# Swapping residues in a nanobody against an AsnC family protein

The target is an AsnC family protein from Rhodobacterales, possibly a single domain of it.

Target sequence: MRATFVQLRCKPGQTYKVAEQIMLKELHSELYSTSGDWDLLIKLYIPEDQDIGKFINEMLVDVAGVERSLTTLTFKAF

Starting nanobody, numbered sequentially like the target: QVQLAESGGGLVQAGGSLRLSCAASGRTDNTVPNGWFRQAPGKERDFVAGIGSDGETLYYADSVKGRFTITRDNYKNTLYLQMDSLKPEDTAVYYCKGNEYDPGGYEQEVVWGQGTLVTVSS

Modelled complex:
Amino acid sequence: MRATFVQLRCKPGQTYKVAEQIMLKELHSELYSTSGDWDLLIKLYIPEDQDIGKFINEMLVDVAGVERSLTTLTFKAF
Amino acid sequence: QVQLAESGGGLVQAGGSLRLSCAASGRTDNTVPNGWFRQAPGKERDFVAGIGSDGETLYYADSVKGRFTITRDNYKNTLYLQMDSLKPEDTAVYYCKGNEYDPGGYEQEVVWGQGTLVTVSS
């Protein structure tokens, strides 16, 4: 499995509520609050036979406080 | 910028039904309406129902399961919420949610409609 990263920008004041909802789903490997233009960084291991877009949409479908997401695929771990 | 427009709200007695619609306007080829949320006065915006990217996987809040049905017409790019057996606690402004995708599909912006008011009287 290869890592996939998702960065979220959250509505002001909503970051910890968003993080709490993601933690409850238990789909992530790692979850961090971050500085800069993004508020959360999510590390995922998505099985190679699964649709990445579908996986991420299902993780976020019921979460109200997300304004923007960015998915970063990886090719090789060193 | 894509706009989502909700319609179908109104006043209905408890036990009644309403059907909400959400249509995308503007540049629609990169926008997928996919969920309904609601906000009662003084409360946060809560999830009601969602539809997965496959158009087949459906998600419902526990409080509406068995009473509400989400559907999407992919040809019209229109999202629907059929609300049956309405209760006074369903009273809220209902918002349509969608995603606008950048080319390549890896960056998404969440887009909201302006909301439609549903009032359920006892």

All structures and outcomes here are computed predictions that no experiment has verified.

## Round 1: G50D and Y106H

Against the starting design, our first parent sequence, the G50D/Y106H variant loses heavily on predicted affinity. In CDR3, Tyr106 forms a backbone hydrogen bond with the target's Thr71 and rests against Thr71 and Leu73. The smaller, more polar histidine keeps only the bond. In CDR2, Asp50 presses on the target's Val61, which glycine only grazed, and the binder's Tyr59 loses its hydrogen bond to target Glu58. Both lost packing and a charge against a hydrophobic side chain could be costly.

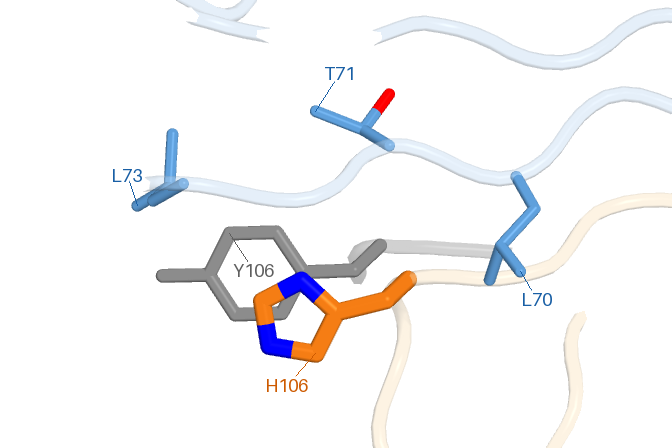
Y106H, with the old side chain gray, the new one orange, and target Leu70, Thr71 and Leu73 blue. In every panel, a dashed line is a polar contact in that particular model; only those that persist from model to model count as bonds in the text.

## Round 2: Y59S and E107R

Judged against the parent sequence, the Y59S/E107R variant's predicted hold is far looser. The model cannot place it reliably, so we reason from the old contacts. Tyr59 in CDR2 lies against the target's Glu58 and Val61, a reach serine lacks. Glu107 in CDR3 touches target Leu70 and forms a salt bridge with Arg68, which another arginine would probably repel.

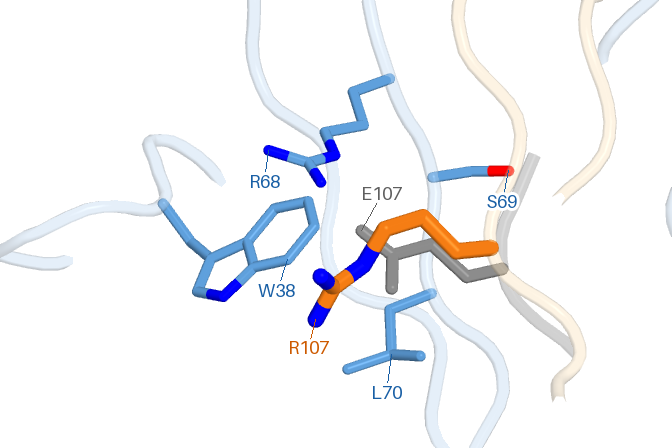
E107R with target Trp38, Arg68, Ser69 and Leu70.

## Round 3: Y59L and E107N

With Y59L and E107N, predicted affinity falls far below the parent's, and the binding position is again uncertain. Leucine cannot reproduce Tyr59's hydrogen bond to target Glu58, and neutral asparagine cannot form a salt bridge with target Arg68. Charge repulsion is evidently not needed for a large loss.

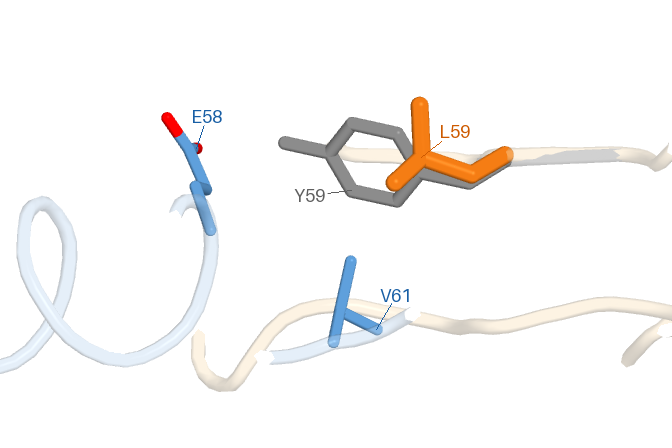
Y59L, overlaid on the earlier design's pose, with target Glu58 and Val61.

## Round 4: D54S and Y59L

Under D54S and Y59L, the modelled interaction is essentially undisturbed, and the parent stays. In CDR2, Ser54 gives up aspartate's salt bridge to target Lys54, and Leu59 only brushes target Val61. Neighbors appear to compensate: the binder's Thr57 touches and hydrogen-bonds to Glu58, while its Asn34 meets Val61. Since Leu59 is tolerated here, suspicion for round 3 shifts toward E107N.

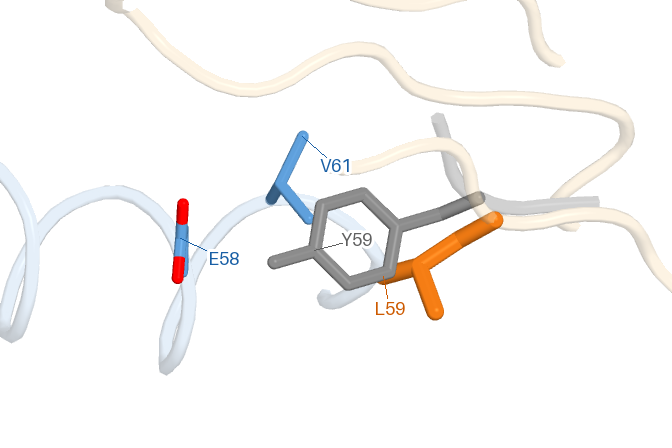
Y59L with target Glu58 and Val61.

## Round 5: Y106I and E109H

The binding outlook for Y106I with E109H is likely negative. Ile106 moves onto the target's Leu70, abandoning Leu73 and the backbone bond to Thr71. Nearby in CDR3, His109 touches target Arg68 but lacks glutamate's salt bridge, and the binder's Glu107 loses its packing. Together these changes suggest a poorer fit along the target's strand.

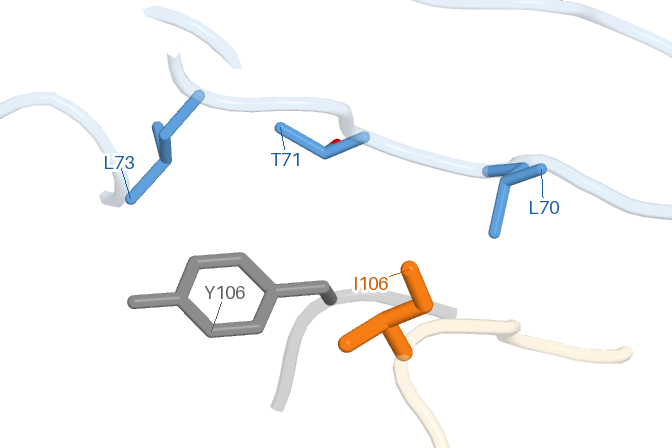
Y106I with target Leu70, Thr71 and Leu73.

## Round 6: Y59T and Y106T

Against the parent sequence, the Y59T/Y106T variant loses on predicted affinity. Thr59 releases the target's Glu58 and scarcely reaches Val61, although the binder's Thr57 picks up contact with Glu58. Thr106 keeps the backbone bond to target Thr71 without the packing against Thr71 and Leu73. Threonine retains a hydroxyl but probably covers too little of what the rings covered.

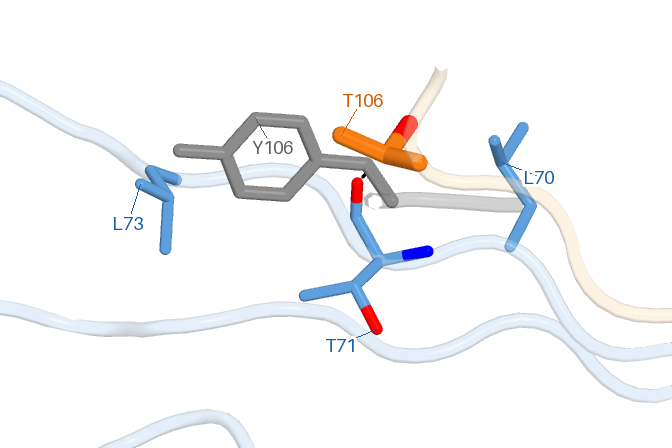
Y106T with target Leu70, Thr71 and Leu73.

## Round 7: Y59S and V110G

The Y59S/V110G variant's predicted hold is far looser than the parent's, with no dependable placement on the target. Val110 in CDR3 normally sits against the target's Val66 and Glu67 and shares a backbone hydrogen bond with Glu67. Glycine removes the side chain and makes the backbone more flexible, plausibly loosening this pairing, though shortening Tyr59 may also contribute.

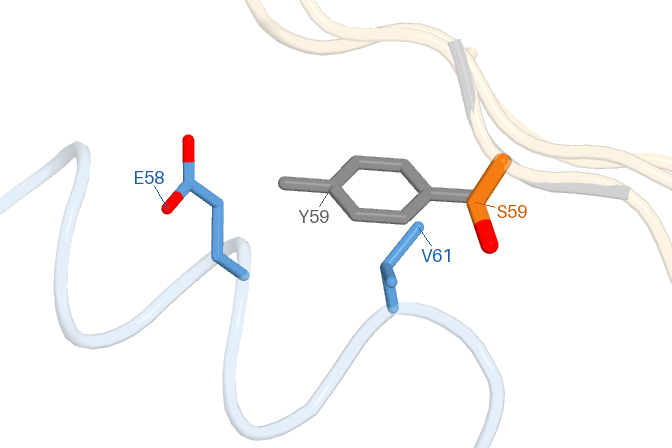
Y59S, overlaid on the earlier design's pose, with target Glu58 and Val61.

## Round 8: N99A and E107S

With N99A and E107S, both in CDR3, predicted affinity is diminished. Ala99 loses asparagine's faint contact with target Asn57. Ser107 only skims target Ser69 and Leu70, giving up the salt bridge to Arg68. The binder's Glu109 loses its bridge too, and a new one from its Asp102 to Arg68 apparently does not make up the difference.

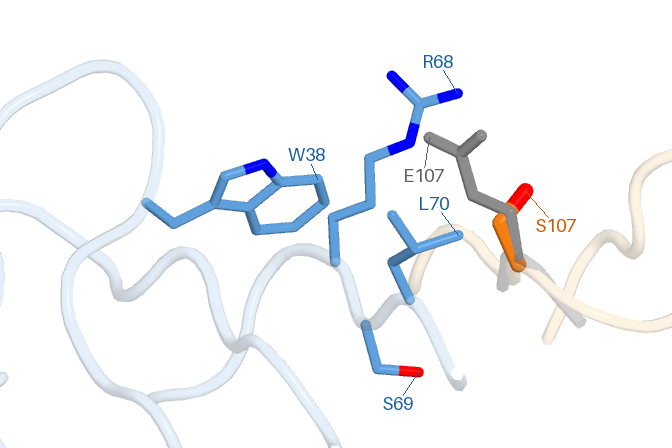
E107S with target Trp38, Arg68, Ser69 and Leu70.

## Round 9: Y106L and Q108I

Y106L and Q108I reinforce the modelled interaction, and this variant becomes the parent sequence. Leu106 keeps both the backbone bond and the packing with target Thr71, though it lets go of Leu73. Ile108 preserves glutamine's backbone bond to target Ser69. No new contact explains the gain. Isoleucine branches at its beta carbon, which favors an extended backbone and might steady the pairing, but neither swap is tested alone.

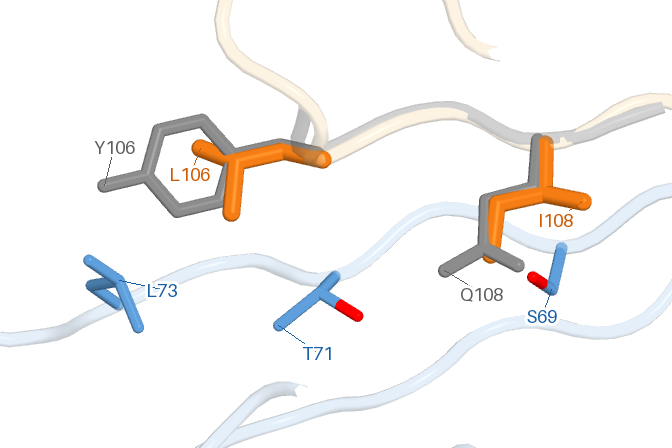
Y106L and Q108I with target Ser69, Thr71 and Leu73.

## Round 10: V32E and P33L

The binding outlook for V32E with P33L is likely positive, and both swaps are carried forward. Neither original CDR1 residue touches the target consistently. Afterward, Glu32 just reaches target Asn57 and Leu33 still stays clear. These contacts explain little, although replacing a rigid proline might let the loop settle differently.

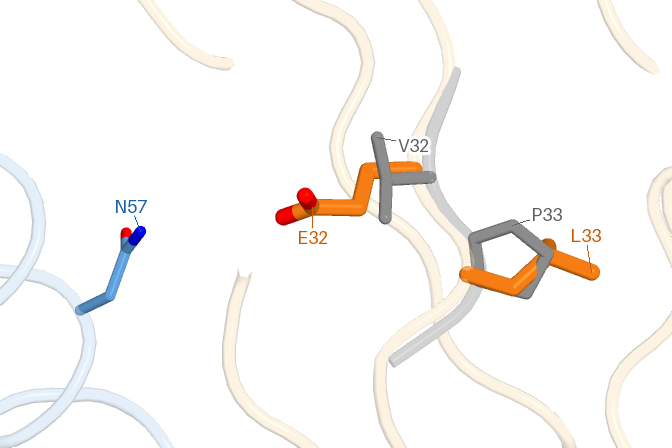
V32E and P33L with target Asn57.

## Round 11: Y59A and L106V

Against the new parent sequence, the Y59A/L106V variant loses heavily on predicted affinity. Ala59 no longer reaches the target's Glu58 or Val61. Val106 retains the backbone bond to target Thr71 but loses leucine's packing there. Both replacements are hydrophobic, so the likely problem is insufficient reach.

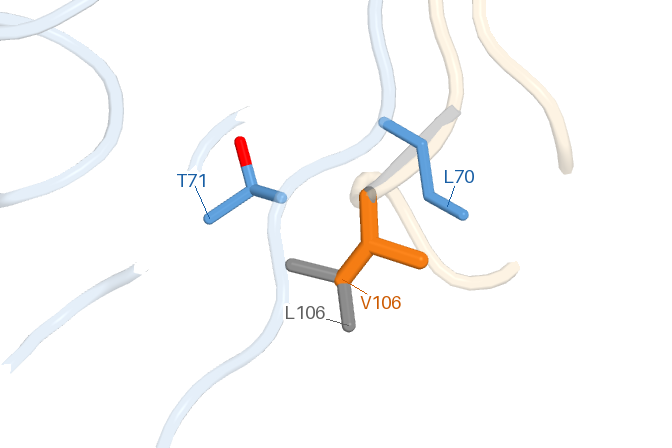
L106V with target Leu70 and Thr71.

## Round 12: S53K and I108L

The S53K/I108L variant's predicted hold is neither firmer nor looser, so the parent stays. In CDR2, Lys53 forfeits serine's hydrogen bond to target Asn57. Leu108 keeps the backbone bond to target Ser69 and adds packing there, while close contact with target Arg68 passes from the binder's Glu107 to Glu109. The effects may be small, or may cancel.

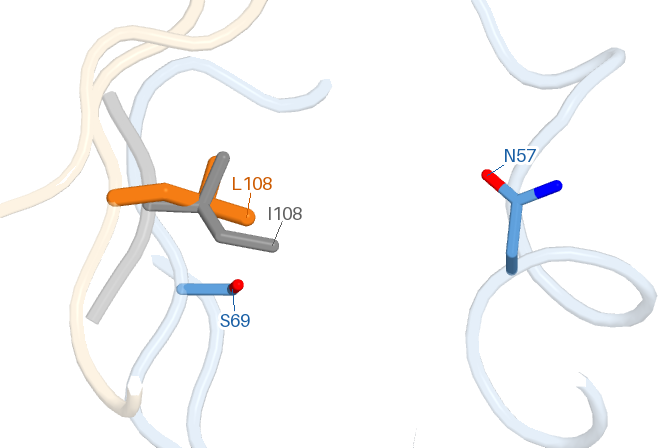
I108L with target Asn57 and Ser69.

## Round 13: L106D and V110N

With L106D and V110N, predicted affinity is greatly diminished, although both positions keep their backbone bonds. Asp106 shifts its packing from target Thr71 to Leu70. Asn110 trades packing against target Val66 for a hydrogen bond to that residue's backbone. Polar groups must shed water to lie against hydrophobic surfaces, a cost the extra bond probably cannot repay.

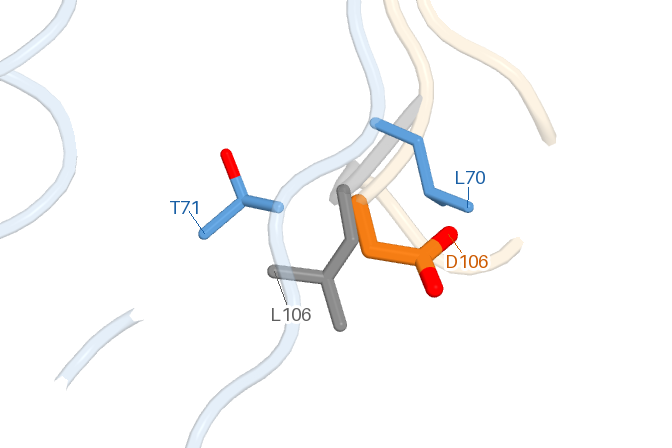
L106D with target Leu70 and Thr71.

## Round 14: T57L and Y59I

T57L and Y59I leave the modelled interaction about as strong as before, and neither is kept. Ile59 releases the target's Glu58 and only brushes Val61 and Asp62. Its CDR2 neighbor Leu57 leans on Glu58, where threonine merely grazed target Lys54, and the binder's Asn34 replaces Phe47 against Val61. As in round 4, neighbors seem to cover for the missing tyrosine.

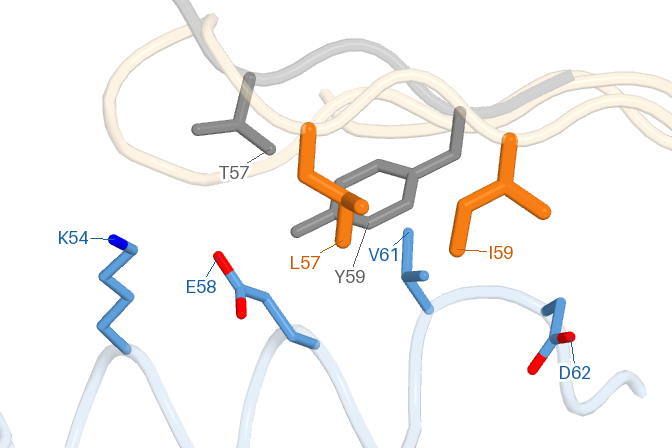
Y59I and T57L with target Lys54, Glu58, Val61 and Asp62.

## Round 15: N99G and G105T

The binding outlook for N99G with G105T is likely positive, making this the parent sequence. Gly99 stays lightly in touch with target Asn57, and Thr105 skims target Leu70 and Thr71, where glycine made no lasting contact.

Larger changes occur elsewhere. The binder's Ser53 now nestles against target Lys54 and hydrogen-bonds to its backbone, and Asn34 takes over Val61 from Phe47. The binder's Asp54 loses its salt bridge, and Glu107 its packing against target Arg68. The gain may come from this reseating, which cannot be assigned to either swap.

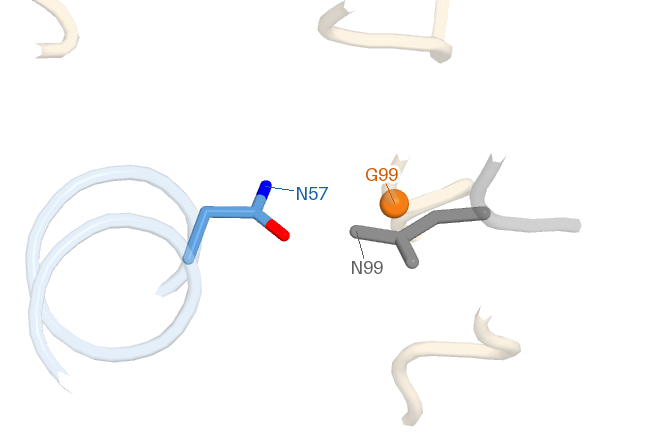
N99G with target Asn57.

## Round 16: G99Q and E100L

Against the parent sequence, the G99Q/E100L variant loses on predicted affinity. Gln99 gains a hydrogen bond to target Asn57, while CDR3 position 100 stays off the target. The binder's Asp54 and Glu107 regain their salt bridges, but Ser53 leaves target Lys54 and Asn34 leaves Val61. The close fit apparently matters more than the added polar bonds.

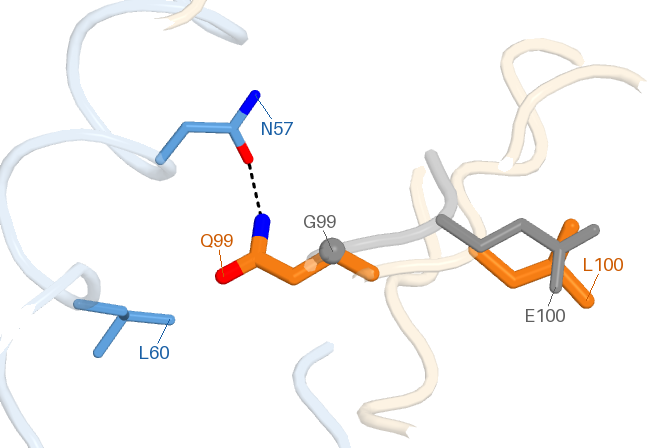
G99Q and E100L with target Asn57 and Leu60.

## Round 17: S53K and G99Q

The S53K/G99Q variant's predicted hold is looser than the parent's. Lys53 loses serine's contacts with target Lys54 and Glu58, and Gln99 only grazes target Asn57. The binder's Tyr101 and Ile108 also lose packing along that helix, though its Glu44 gains some against target Lys17. S53K was tolerated in round 12, so either Ser53 matters more now, or glutamine, shared with round 16, disturbs the fit.

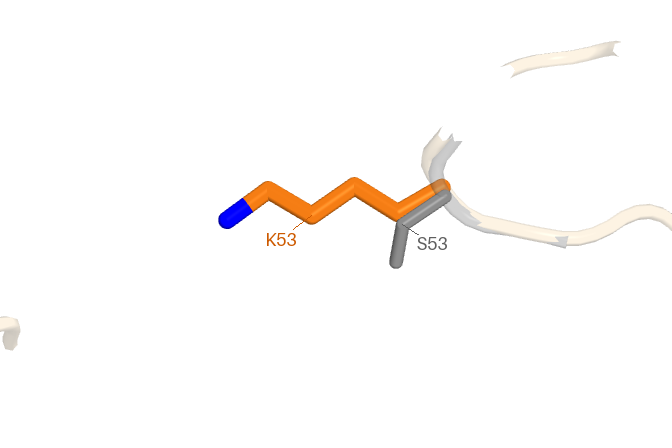
S53K, with the old binder overlaid on the new pose and no target residue near enough to draw.

## The best design

The round 15 variant is best overall, carrying V32E, P33L, N99G, G105T, Y106L and Q108I. It is predicted to bind far better than the start, and its interface is modelled with confidence.

Final sequence: QVQLAESGGGLVQAGGSLRLSCAASGRTDNTELNGWFRQAPGKERDFVAGIGSDGETLYYADSVKGRFTITRDNYKNTLYLQMDSLKPEDTAVYYCKGGEYDPGTLEIEVVWGQGTLVTVSS

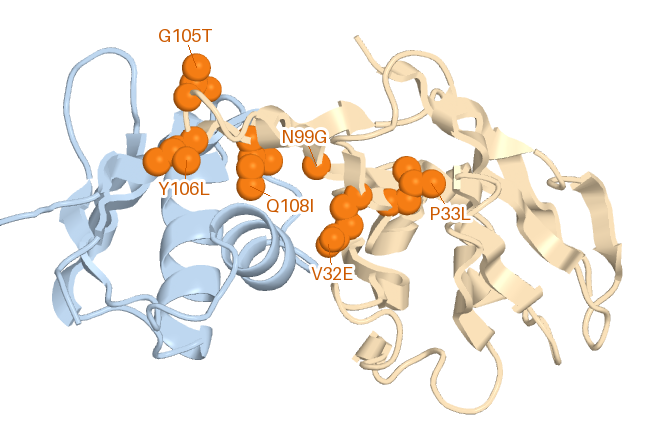
The final complex, with the target pale blue, the binder pale orange, and side chains that differ from the start as orange spheres.

## What this target wants from a binder

The predictions favor a CDR3 that pairs with the target's strand, with binder positions 106, 108 and 110 forming backbone bonds to Thr71, Ser69 and Glu67. Leucine suits 106, reaching Thr71 and Leu73 in the final model. A hydrophobic residue suits 108, where isoleucine also meets target Gly53, Ile56 and Asn57, and valine suits 110, beside target Val66. Glutamate is favored at 107 and 109, near target Arg68, though only Glu109 retains the salt bridge.

Along the target's helix, the predictions favor serine at binder position 53, glycine at 99, and tyrosine at 59 unless neighbors cover Glu58 and Val61. Aromatic framework residues Phe37, Phe47 and Trp112 lie against the target loop from Asp62 to Ala64, and the binder's Glu44 pairs with target Lys17, though none of these is varied.

The predictions disfavor very short side chains at 59, small or polar ones at 106, glycine or asparagine at 110, and removing the acids near target Arg68. Because every swap comes with a partner, these preferences remain inferences. Overall, preserving backbone pairing and close packing looks more valuable than adding a polar bond at their expense.